Engineer: The target is an ArnR1-like winged helix-turn-helix domain-containing protein from Euryarchaeota: MAELLESDRIKLEILKVLSNGKVYSFYLLSKLLKTNYNTIKKNCFFLELLGLVEIVKVEREESATGIPSYRIRITKKGLDVMNRIRRKLNLP

The starting binder is this antibody Fv: VH: QVQLVQSGAEVKKPGSSVKVSCKASGYTFGNEVLHWVRQAPGQGLEWMGEIIPGYGQTDYNQRFKGRVTITADESTSTAYMELSSLRSEDTAVYYCARANHDMLGAFDIWGQGTLVTVSS VL: DIVMTQTPLSLSVTPGQPASISCRSSQSLTDSDGDTALHWYLQKPGQSPQLLIYEVSNRFSGVPDRFSGSGSGTDFTLKISRVEAEDVGVYYCMQISITSATFGQGTKLEIK

A model of the two together, with the target as the first chain:
């Protein structure tokens, strides 16, 4: 797991932003990382499949169609994995 | 209630600077992108730039060639737009607006606008 | 830079009649991921702009169902099925990207 993530810059950048433990939206991540919304969304769901992040769906108040909105936060496992990668790669 | 309240109208001379404030309430100020838009008399809307207040990250319309500086103060939930080297063509109403992160950046809340008049 | 072109620039409509406003972008706004950040605003006389339609076709809260949006790629349309007096104002389309935003020139809607 950690070895595969070491070469995946988008997933590492996402985990790096999330490492402060705060809750984010996919839109905010896309702005901060200058990466297309759906690219962020796809990578975030992959990270959730690995147990490194937690994604919750929030119902939109301003939409008649009920289009879902998402919130994302790093898990303890995600923090542990990110810290191991930082040490191995001699990163801050 | 979510709202954006801007500073009052200003009259400026050519060559000077103006700094317009935009105070946010009713939402987490640092987490949502805030934009500045202007409208000259009888004309359309022109995007000036944006800030992510909690991160200080900005992007500007290159048309202004570095005359625009956008800042934010999280402690007062206030954003600022400063336009330097003013010309008569900068006479406009200046708006701040919140980009809603659940609507792919649609501007769902707008300030009331600040008239800036540049005249000798 | 993405250029947004609206047509017509001015519309004069008898109450109860339909209206249609076109917005065309110089580049496709539908990215490879299928998302389209194309939004519509109404600015009523003497007021700030207000959000009308977001993400091409979604009505914002409180917007009557006589307003509808459609389109993809470079071509987008706002339709009003039956124009009412309160619909008077200037309509703007806007694209927003990761680093910028661009408005169309605006379409002024008046009642005959």
């Amino acid at each position: 797991m950690a070895e595969l993530l070491e070469s995946d810059r988008i997933k590492l950048e996402i985990l790096k932003v999330l490492s402060n433990g705060k809750v984010y939206s996919f839109y905010l991540l896309s702005k901060l990382l200058k990466t297309n919304y759906n690219t962020i969304k796809k990578n975030c769901f992959f990270l959730e499949l690995l147990g490194l992040v937690e994604i919750v769906k929030v119902e939109r108040e301003e939409s008649a169609t009920g289009i879902p909105s998402y919130r994302i936060r790093i898990t303890k496992k995600g923090l542990d994995v990110m810290n191991r990668i930082r040490r191995k790669l001699n990163l801050p | 209630q979510v709202q954006l309240v801007q500073s009052g109208a200003e009259v400026k001379k050519p060559g000077s600077s103006v700094k317009v404030s935009c105070k946010a309430s009713g939402y987490t100020f640092g987490n949502e992108v805030l934009h500045w838009v202007r409208q000259a008399p009888g004309q359309g809307l022109e995007w000036m730039g944006e800030i992510i207040p909690g991160y200080g990250q900005t992007d500007y319309n290159q048309r202004f060639k570095g005359r625009v500086t956008i800042t934010a103060d999280e402690s007062t939930s206030t954003a600022y737009m400063e336009l330097s080297s003013l010309r008569s063509e900068d006479t406009a109403v200046y708006y701040c607006a919140r980009a809603n992160h659940d609507m792919l950046g649609a501007f769902d809340i707008w300030g009331q606008g600040t008239l800036v008049t540049v005249s000798s | 830079d993405i250029v947004m072109t609206q047509t017509p620039l001015s519309l004069s409509v008898t109450p109860g009649q339909p209206a249609s406003i076109s917005c065309r972008s110089s580049q496709s706004l539908t990215d490879s991921d299928g998302d389209t950040a194309l939004h519509w605003y109404l600015q009523k006389p003497g007021q700030s702009p207000q959000l009308l339609i977001y993400e091409v076709s979604n009505r914002f809260s409180g917007v009557p169902d006589r307003f509808s949006g459609s389109g993809s790629g470079t071509d987008f349309t706002l339709k009003i099925s039956r124009v009412e007096a309160e619909d008077v104002g200037v309509y703007y389309c806007m694209q927003i990207s990761i680093t910028s935003a661009t408005f169309g020139q605006g379409t002024k809607l008046e009642i005959k």

How does it sit?

Analyst: Every structure and change in binding here is a computational prediction, not a measurement. H: and L: mark the heavy and light chains, target residues have no prefix, and numbering is sequential along each chain.

In CDR-H2, H:Glu50 and H:Asp59 form salt bridges with Lys31 and Lys34, while H:Ile52 and H:Tyr55 cover Tyr24, Leu28 and Leu32. In CDR-H3, H:His101 meets Ser25 and Tyr27, H:Asp102 pairs with Arg71, and H:Leu104 rests against Tyr37. The light chain reaches Asn38, Lys42 and the loop around Thr35.

Engineer: True or false: H:M103V costs some binding.

Analyst: True, predicted binding falls. The methionine has no steady contact, whereas valine meets Ile67, and L:Phe60 gains contact with Thr65. These additions don't explain the loss.

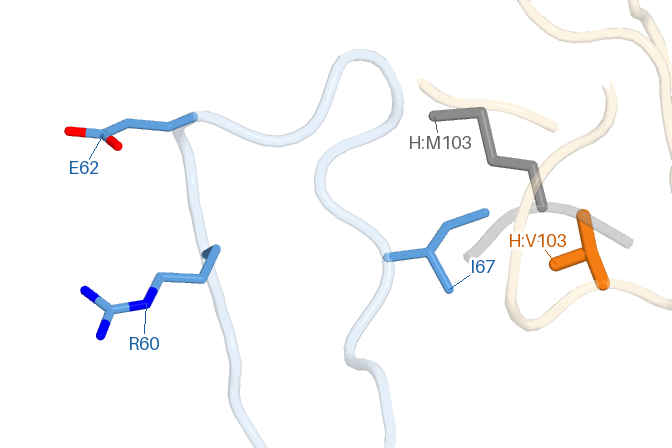
H:M103V near Arg60, Glu62 and Ile67, with the old side chain gray, the new orange and target residues blue. Here and below, any dashes link polar atoms that lie close in one sampled model; the description keeps to bonds found in a majority of the models.

Engineer: Does H:D102R/H:L104I/H:G105K push affinity up or down?

Analyst: Far down, in the prediction, with no reliable placement on the target. Arginine replaces the acid paired with Arg71, so repulsion is plausible, but the substitutions beside Tyr37 and Tyr27 could also contribute.

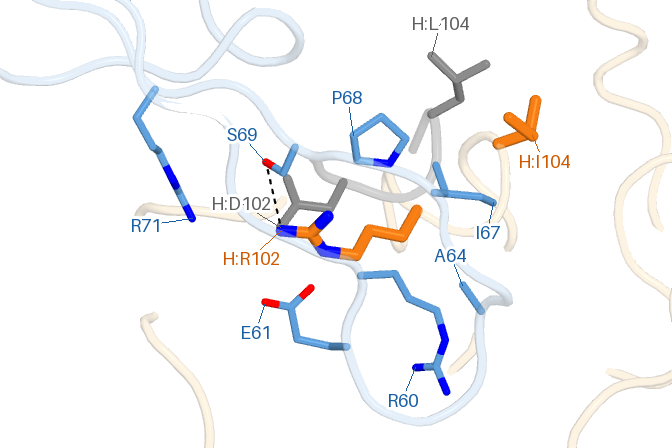
H:D102R/H:L104I with target residues including Arg60, Ser69 and Arg71.

Engineer: Can H:N31D out-bind the starting design?

Analyst: Yes, it is predicted to, and becomes the incumbent, the design that subsequent mutants build on. This CDR-H1 asparagine only grazes Leu28. Aspartate forms a salt bridge with Lys22 in a target loop, which may explain its advantage over asparagine.

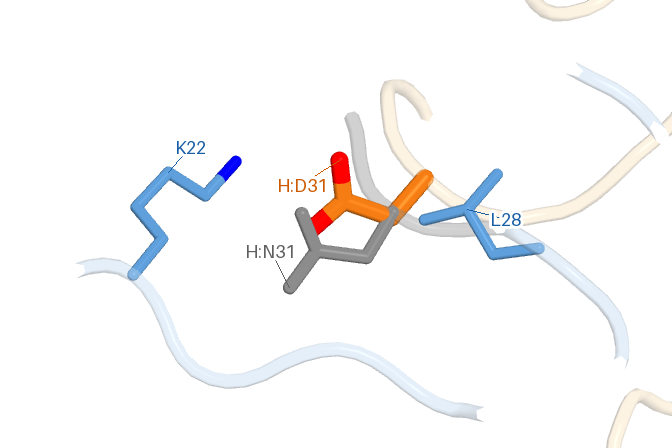
H:N31D beside Lys22 and Leu28.

Engineer: Describe how H:G105M binds compared with the incumbent.

Analyst: Far more weakly, as modelled. The CDR-H3 glycine just brushes Tyr27, and the mutant has no dependable pose. A side chain may crowd this spot or disturb the loop's shape.

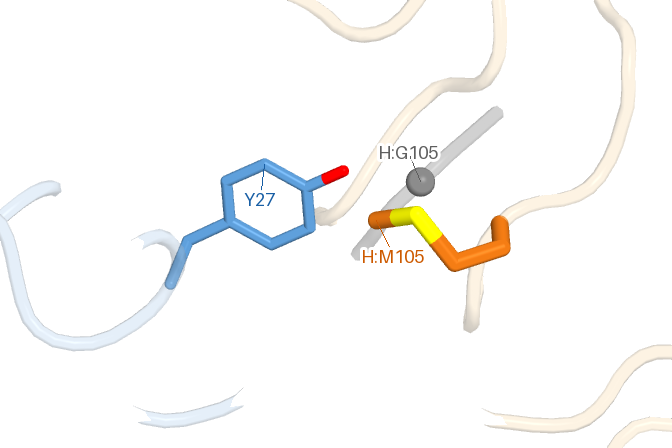
H:G105M beside Tyr27.

Engineer: Is H:E50I/H:Y55R/H:M103I a poorer binder?

Analyst: Yes, it is predicted to be much poorer, and its placement is uncertain. It removes the acid paired with Lys31 and the tyrosine that hydrogen-bonds to Tyr24 and touches Leu32. Those seem costlier than losing a methionine without a steady partner, but the effects aren't separated.

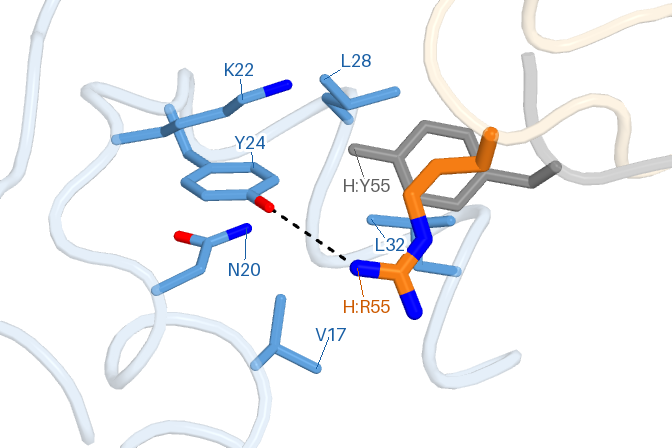
H:Y55R with target residues including Lys22, Tyr24, Leu28 and Leu32.

Engineer: Rate H:D31P as positive, negative or null for affinity.

Analyst: Positive, by prediction, making it the incumbent. Proline gives up the Lys22 salt bridge and only skims Leu28, so contacts don't explain the gain. Its ring might favorably constrain CDR-H1.

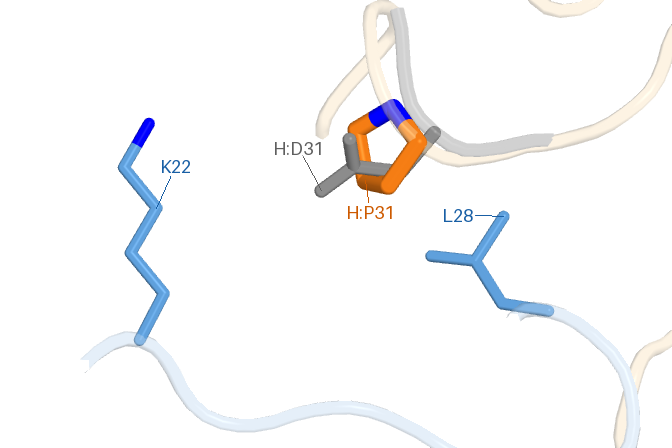
H:D31P beside Lys22 and Leu28.

Engineer: True or false: H:D102G loses binding.

Analyst: True, and the computed loss is large. Aspartate hydrogen-bonds to Ser69 and pairs with Arg71 on a target strand, while glycine merely brushes Ile67, Pro68 and Ser69. The carboxylate appears to anchor CDR-H3.

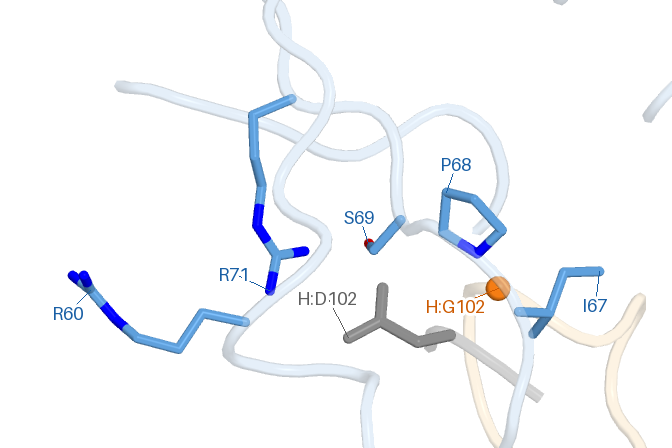
H:D102G with Arg60, Ile67, Pro68, Ser69 and Arg71.

Engineer: Which way does H:L104D/L:D31L/L:D33L move affinity?

Analyst: Sharply down, as predicted, leaving no trustworthy pose. It puts charge where leucine meets Tyr37, and removes the CDR-L1 acids that hydrogen-bond to Asn38 and pair with Lys42. Either mismatch could be responsible.

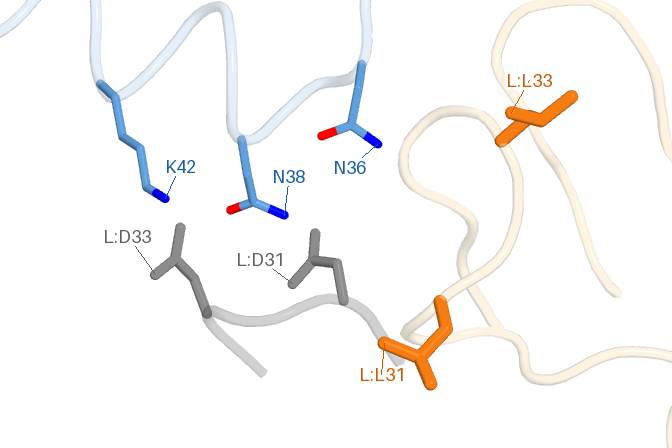
L:D31L/L:D33L laid onto the earlier design's pose, near Asn36, Asn38 and Lys42.

Engineer: Can L:V56A out-bind the incumbent?

Analyst: No, it is a predicted tie, so the incumbent stays. Neither residue at this CDR-L2 position steadily touches the target. L:Asp31 and L:Asp35 lose contacts with Asn38, apparently without cost.

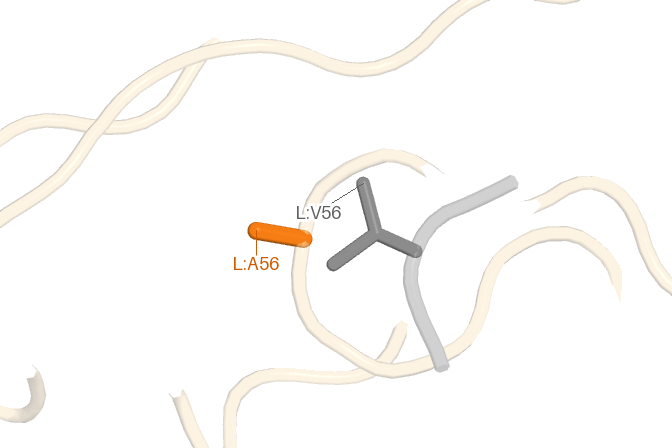
L:V56A, with no target residue close enough to draw.

Engineer: How does H:T28S compare?

Analyst: Its expected binding is about the same, and it isn't kept. Neither threonine nor serine holds a target contact here in CDR-H1, so the methyl group seems dispensable.

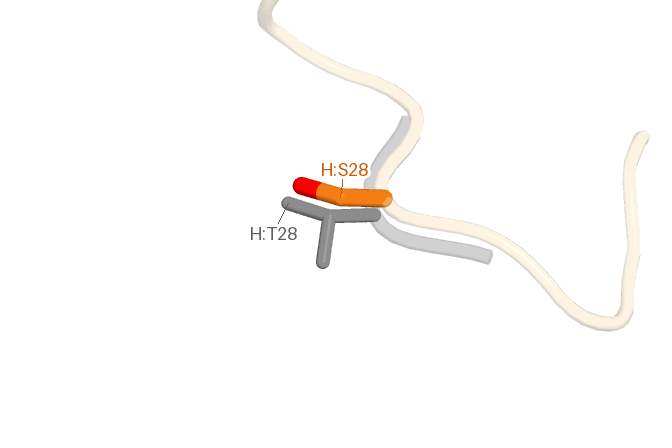
H:T28S, with no target residue close enough to draw.

Engineer: Is H:Y55R/H:G105A/L:I98V a poorer binder?

Analyst: Yes, far poorer in the prediction, with no convincing pose. In the incumbent, the tyrosine covers Leu28 and Leu32, the glycine grazes Tyr27, and the isoleucine lies against Lys34 and Thr35. Charge beside the leucines or crowding in CDR-H3 could hurt, but no single substitution can be blamed.

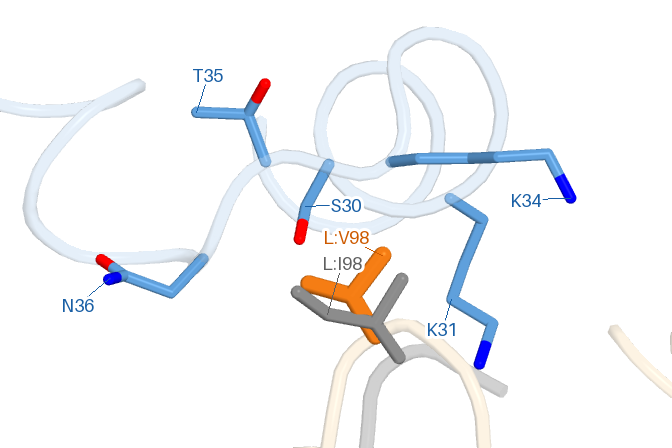
L:I98V with Ser30, Lys31, Lys34, Thr35 and Asn36.

Engineer: How would you rate H:I52Y for affinity?

Analyst: Strongly negative, as computed. Isoleucine sits against Leu28 on a target helix, and the mutant cannot be placed reliably. The larger aromatic ring probably doesn't fit.

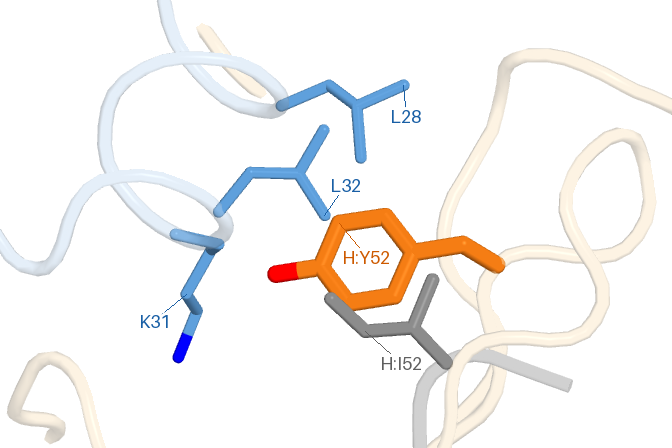
H:I52Y beside Leu28, Lys31 and Leu32.

Engineer: True or false: H:P31D/H:H101N/L:V56A costs some binding.

Analyst: False; it gains predicted binding and becomes the incumbent. H:Asp31 restores the Lys22 salt bridge and rests against Leu28. H:Asn101 keeps histidine's contact with Tyr27 but loses those with Ser25 and Leu28, while L:Ala56 has no steady partner.

Elsewhere, H:Ile52 gains Lys31, L:Ser32 hydrogen-bonds to Asn38, L:Asp35 leaves Asn38, and L:Asp33 switches from Lys42 to Lys41. Since aspartate trails proline on its own and L:V56A alone ties, H:H101N may drive the gain, but no mutant isolates it.

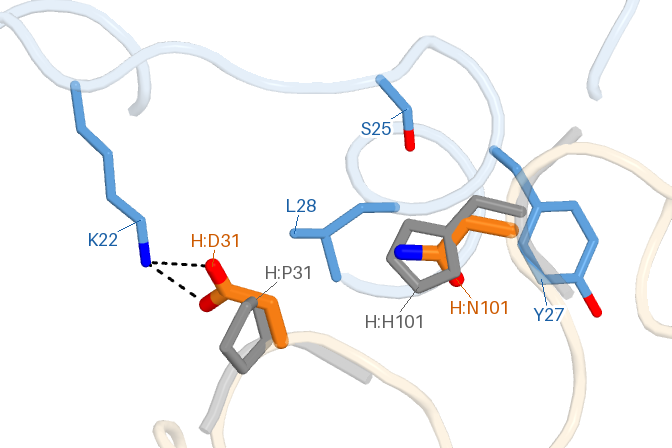
H:P31D/H:H101N with Lys22, Ser25, Tyr27 and Leu28.

Engineer: Does L:I96V push affinity up or down?

Analyst: Neither, the prediction suggests, so the incumbent stands. Both side chains only graze Tyr27 from CDR-L3. A new backbone hydrogen bond from H:Asp102 to Arg60 brings no evident benefit.

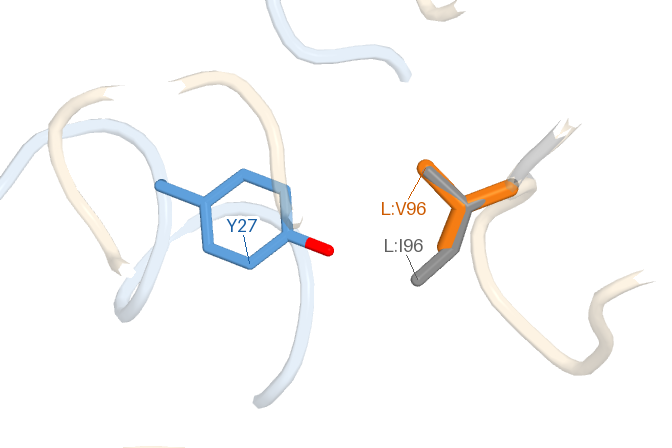
L:I96V beside Tyr27.

Engineer: Can L:N58Q out-bind the incumbent?

Analyst: No, modelled binding is level, and asparagine stays. Both amides hydrogen-bond to Thr65 and lie against Thr65 and Ile67, so this target loop seems to tolerate the extra length.

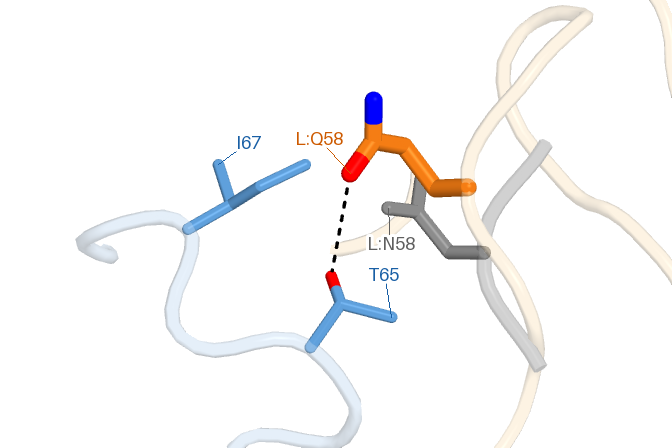
L:N58Q beside Thr65 and Ile67.

Engineer: Describe how H:G105R binds by comparison.

Analyst: It is predicted to bind much more weakly. Glycine's light touch on Tyr27 gives way to an uncertain pose. As with methionine, the likely issue is space or backbone geometry.

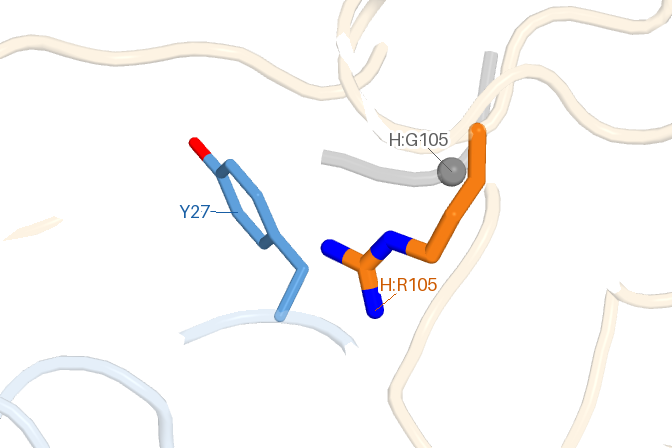
H:G105R beside Tyr27.

Engineer: Is L:I98N a poorer binder?

Analyst: Yes, poorer as modelled. Asparagine keeps the backbone hydrogen bond to Lys31 and contact with Lys34, adds a hydrogen bond to Lys34's backbone, and trades Thr35 for Ser30. L:Asp31 gains a salt bridge with Lys41, while H:Asp31 loses Leu28. The added polar contacts may not repay the lost nonpolar packing.

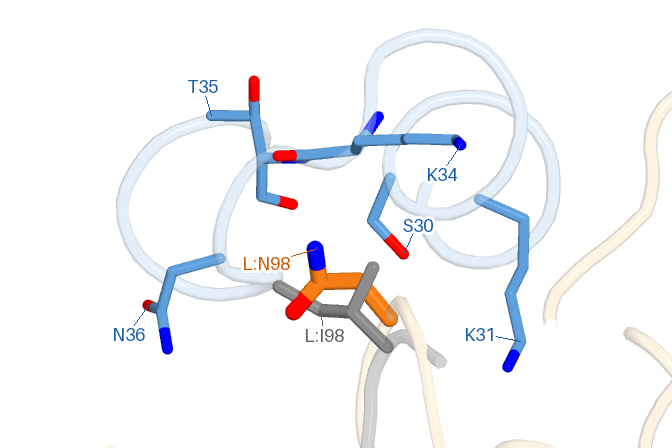
L:I98N with Ser30, Lys31, Lys34, Thr35 and Asn36.

Engineer: Which design comes out best?

Analyst: The one carrying H:N31D/H:H101N/L:V56A relative to the start, with a confidently modelled interface and far better predicted binding: VH: QVQLVQSGAEVKKPGSSVKVSCKASGYTFGDEVLHWVRQAPGQGLEWMGEIIPGYGQTDYNQRFKGRVTITADESTSTAYMELSSLRSEDTAVYYCARANNDMLGAFDIWGQGTLVTVSS VL: DIVMTQTPLSLSVTPGQPASISCRSSQSLTDSDGDTALHWYLQKPGQSPQLLIYEASNRFSGVPDRFSGSGSGTDFTLKISRVEAEDVGVYYCMQISITSATFGQGTKLEIK

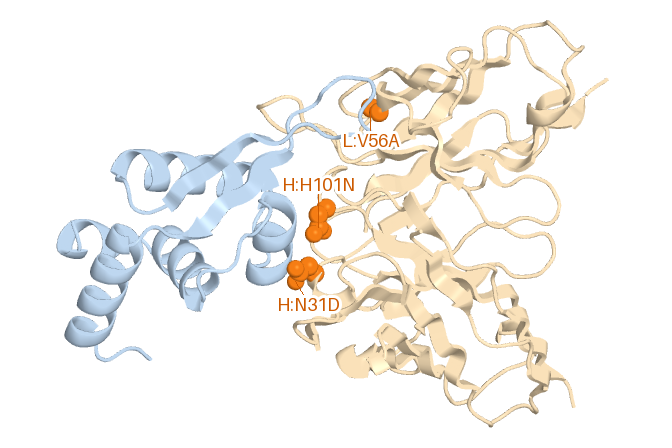
The final complex, with the target pale blue, the binder pale orange and side chains that differ from the start as orange spheres.

Engineer: What does this target want from a binder?

Analyst: The predictions favor acids facing its basic residues. The clearest case is H:Asp102, against Arg60 and Arg71. H:Glu50 and H:Asp59 pair with Lys31 and Lys34, and CDR-L1 acids engage Asn38 and Lys41, though none of these is tested alone.

They also favor fitted nonpolar packing: H:Ile52 and H:Tyr55 over the Leu28 and Leu32 patch, H:Leu104 on Tyr37, and L:Ile98 along Lys34 and Thr35. At heavy position 31, aspartate and proline both improve on asparagine, and the best design combines aspartate with H:Asn101 beside Tyr27. Conservative substitutions at H:Thr28, L:Val56, L:Asn58 and L:Ile96 make little difference.

They disfavor replacing H:Gly105, stripping the acid from H:Asp102, enlarging H:Ile52 to tyrosine and, less severely, H:M103V or L:I98N. Those last two show that new contacts need not mean better predicted binding.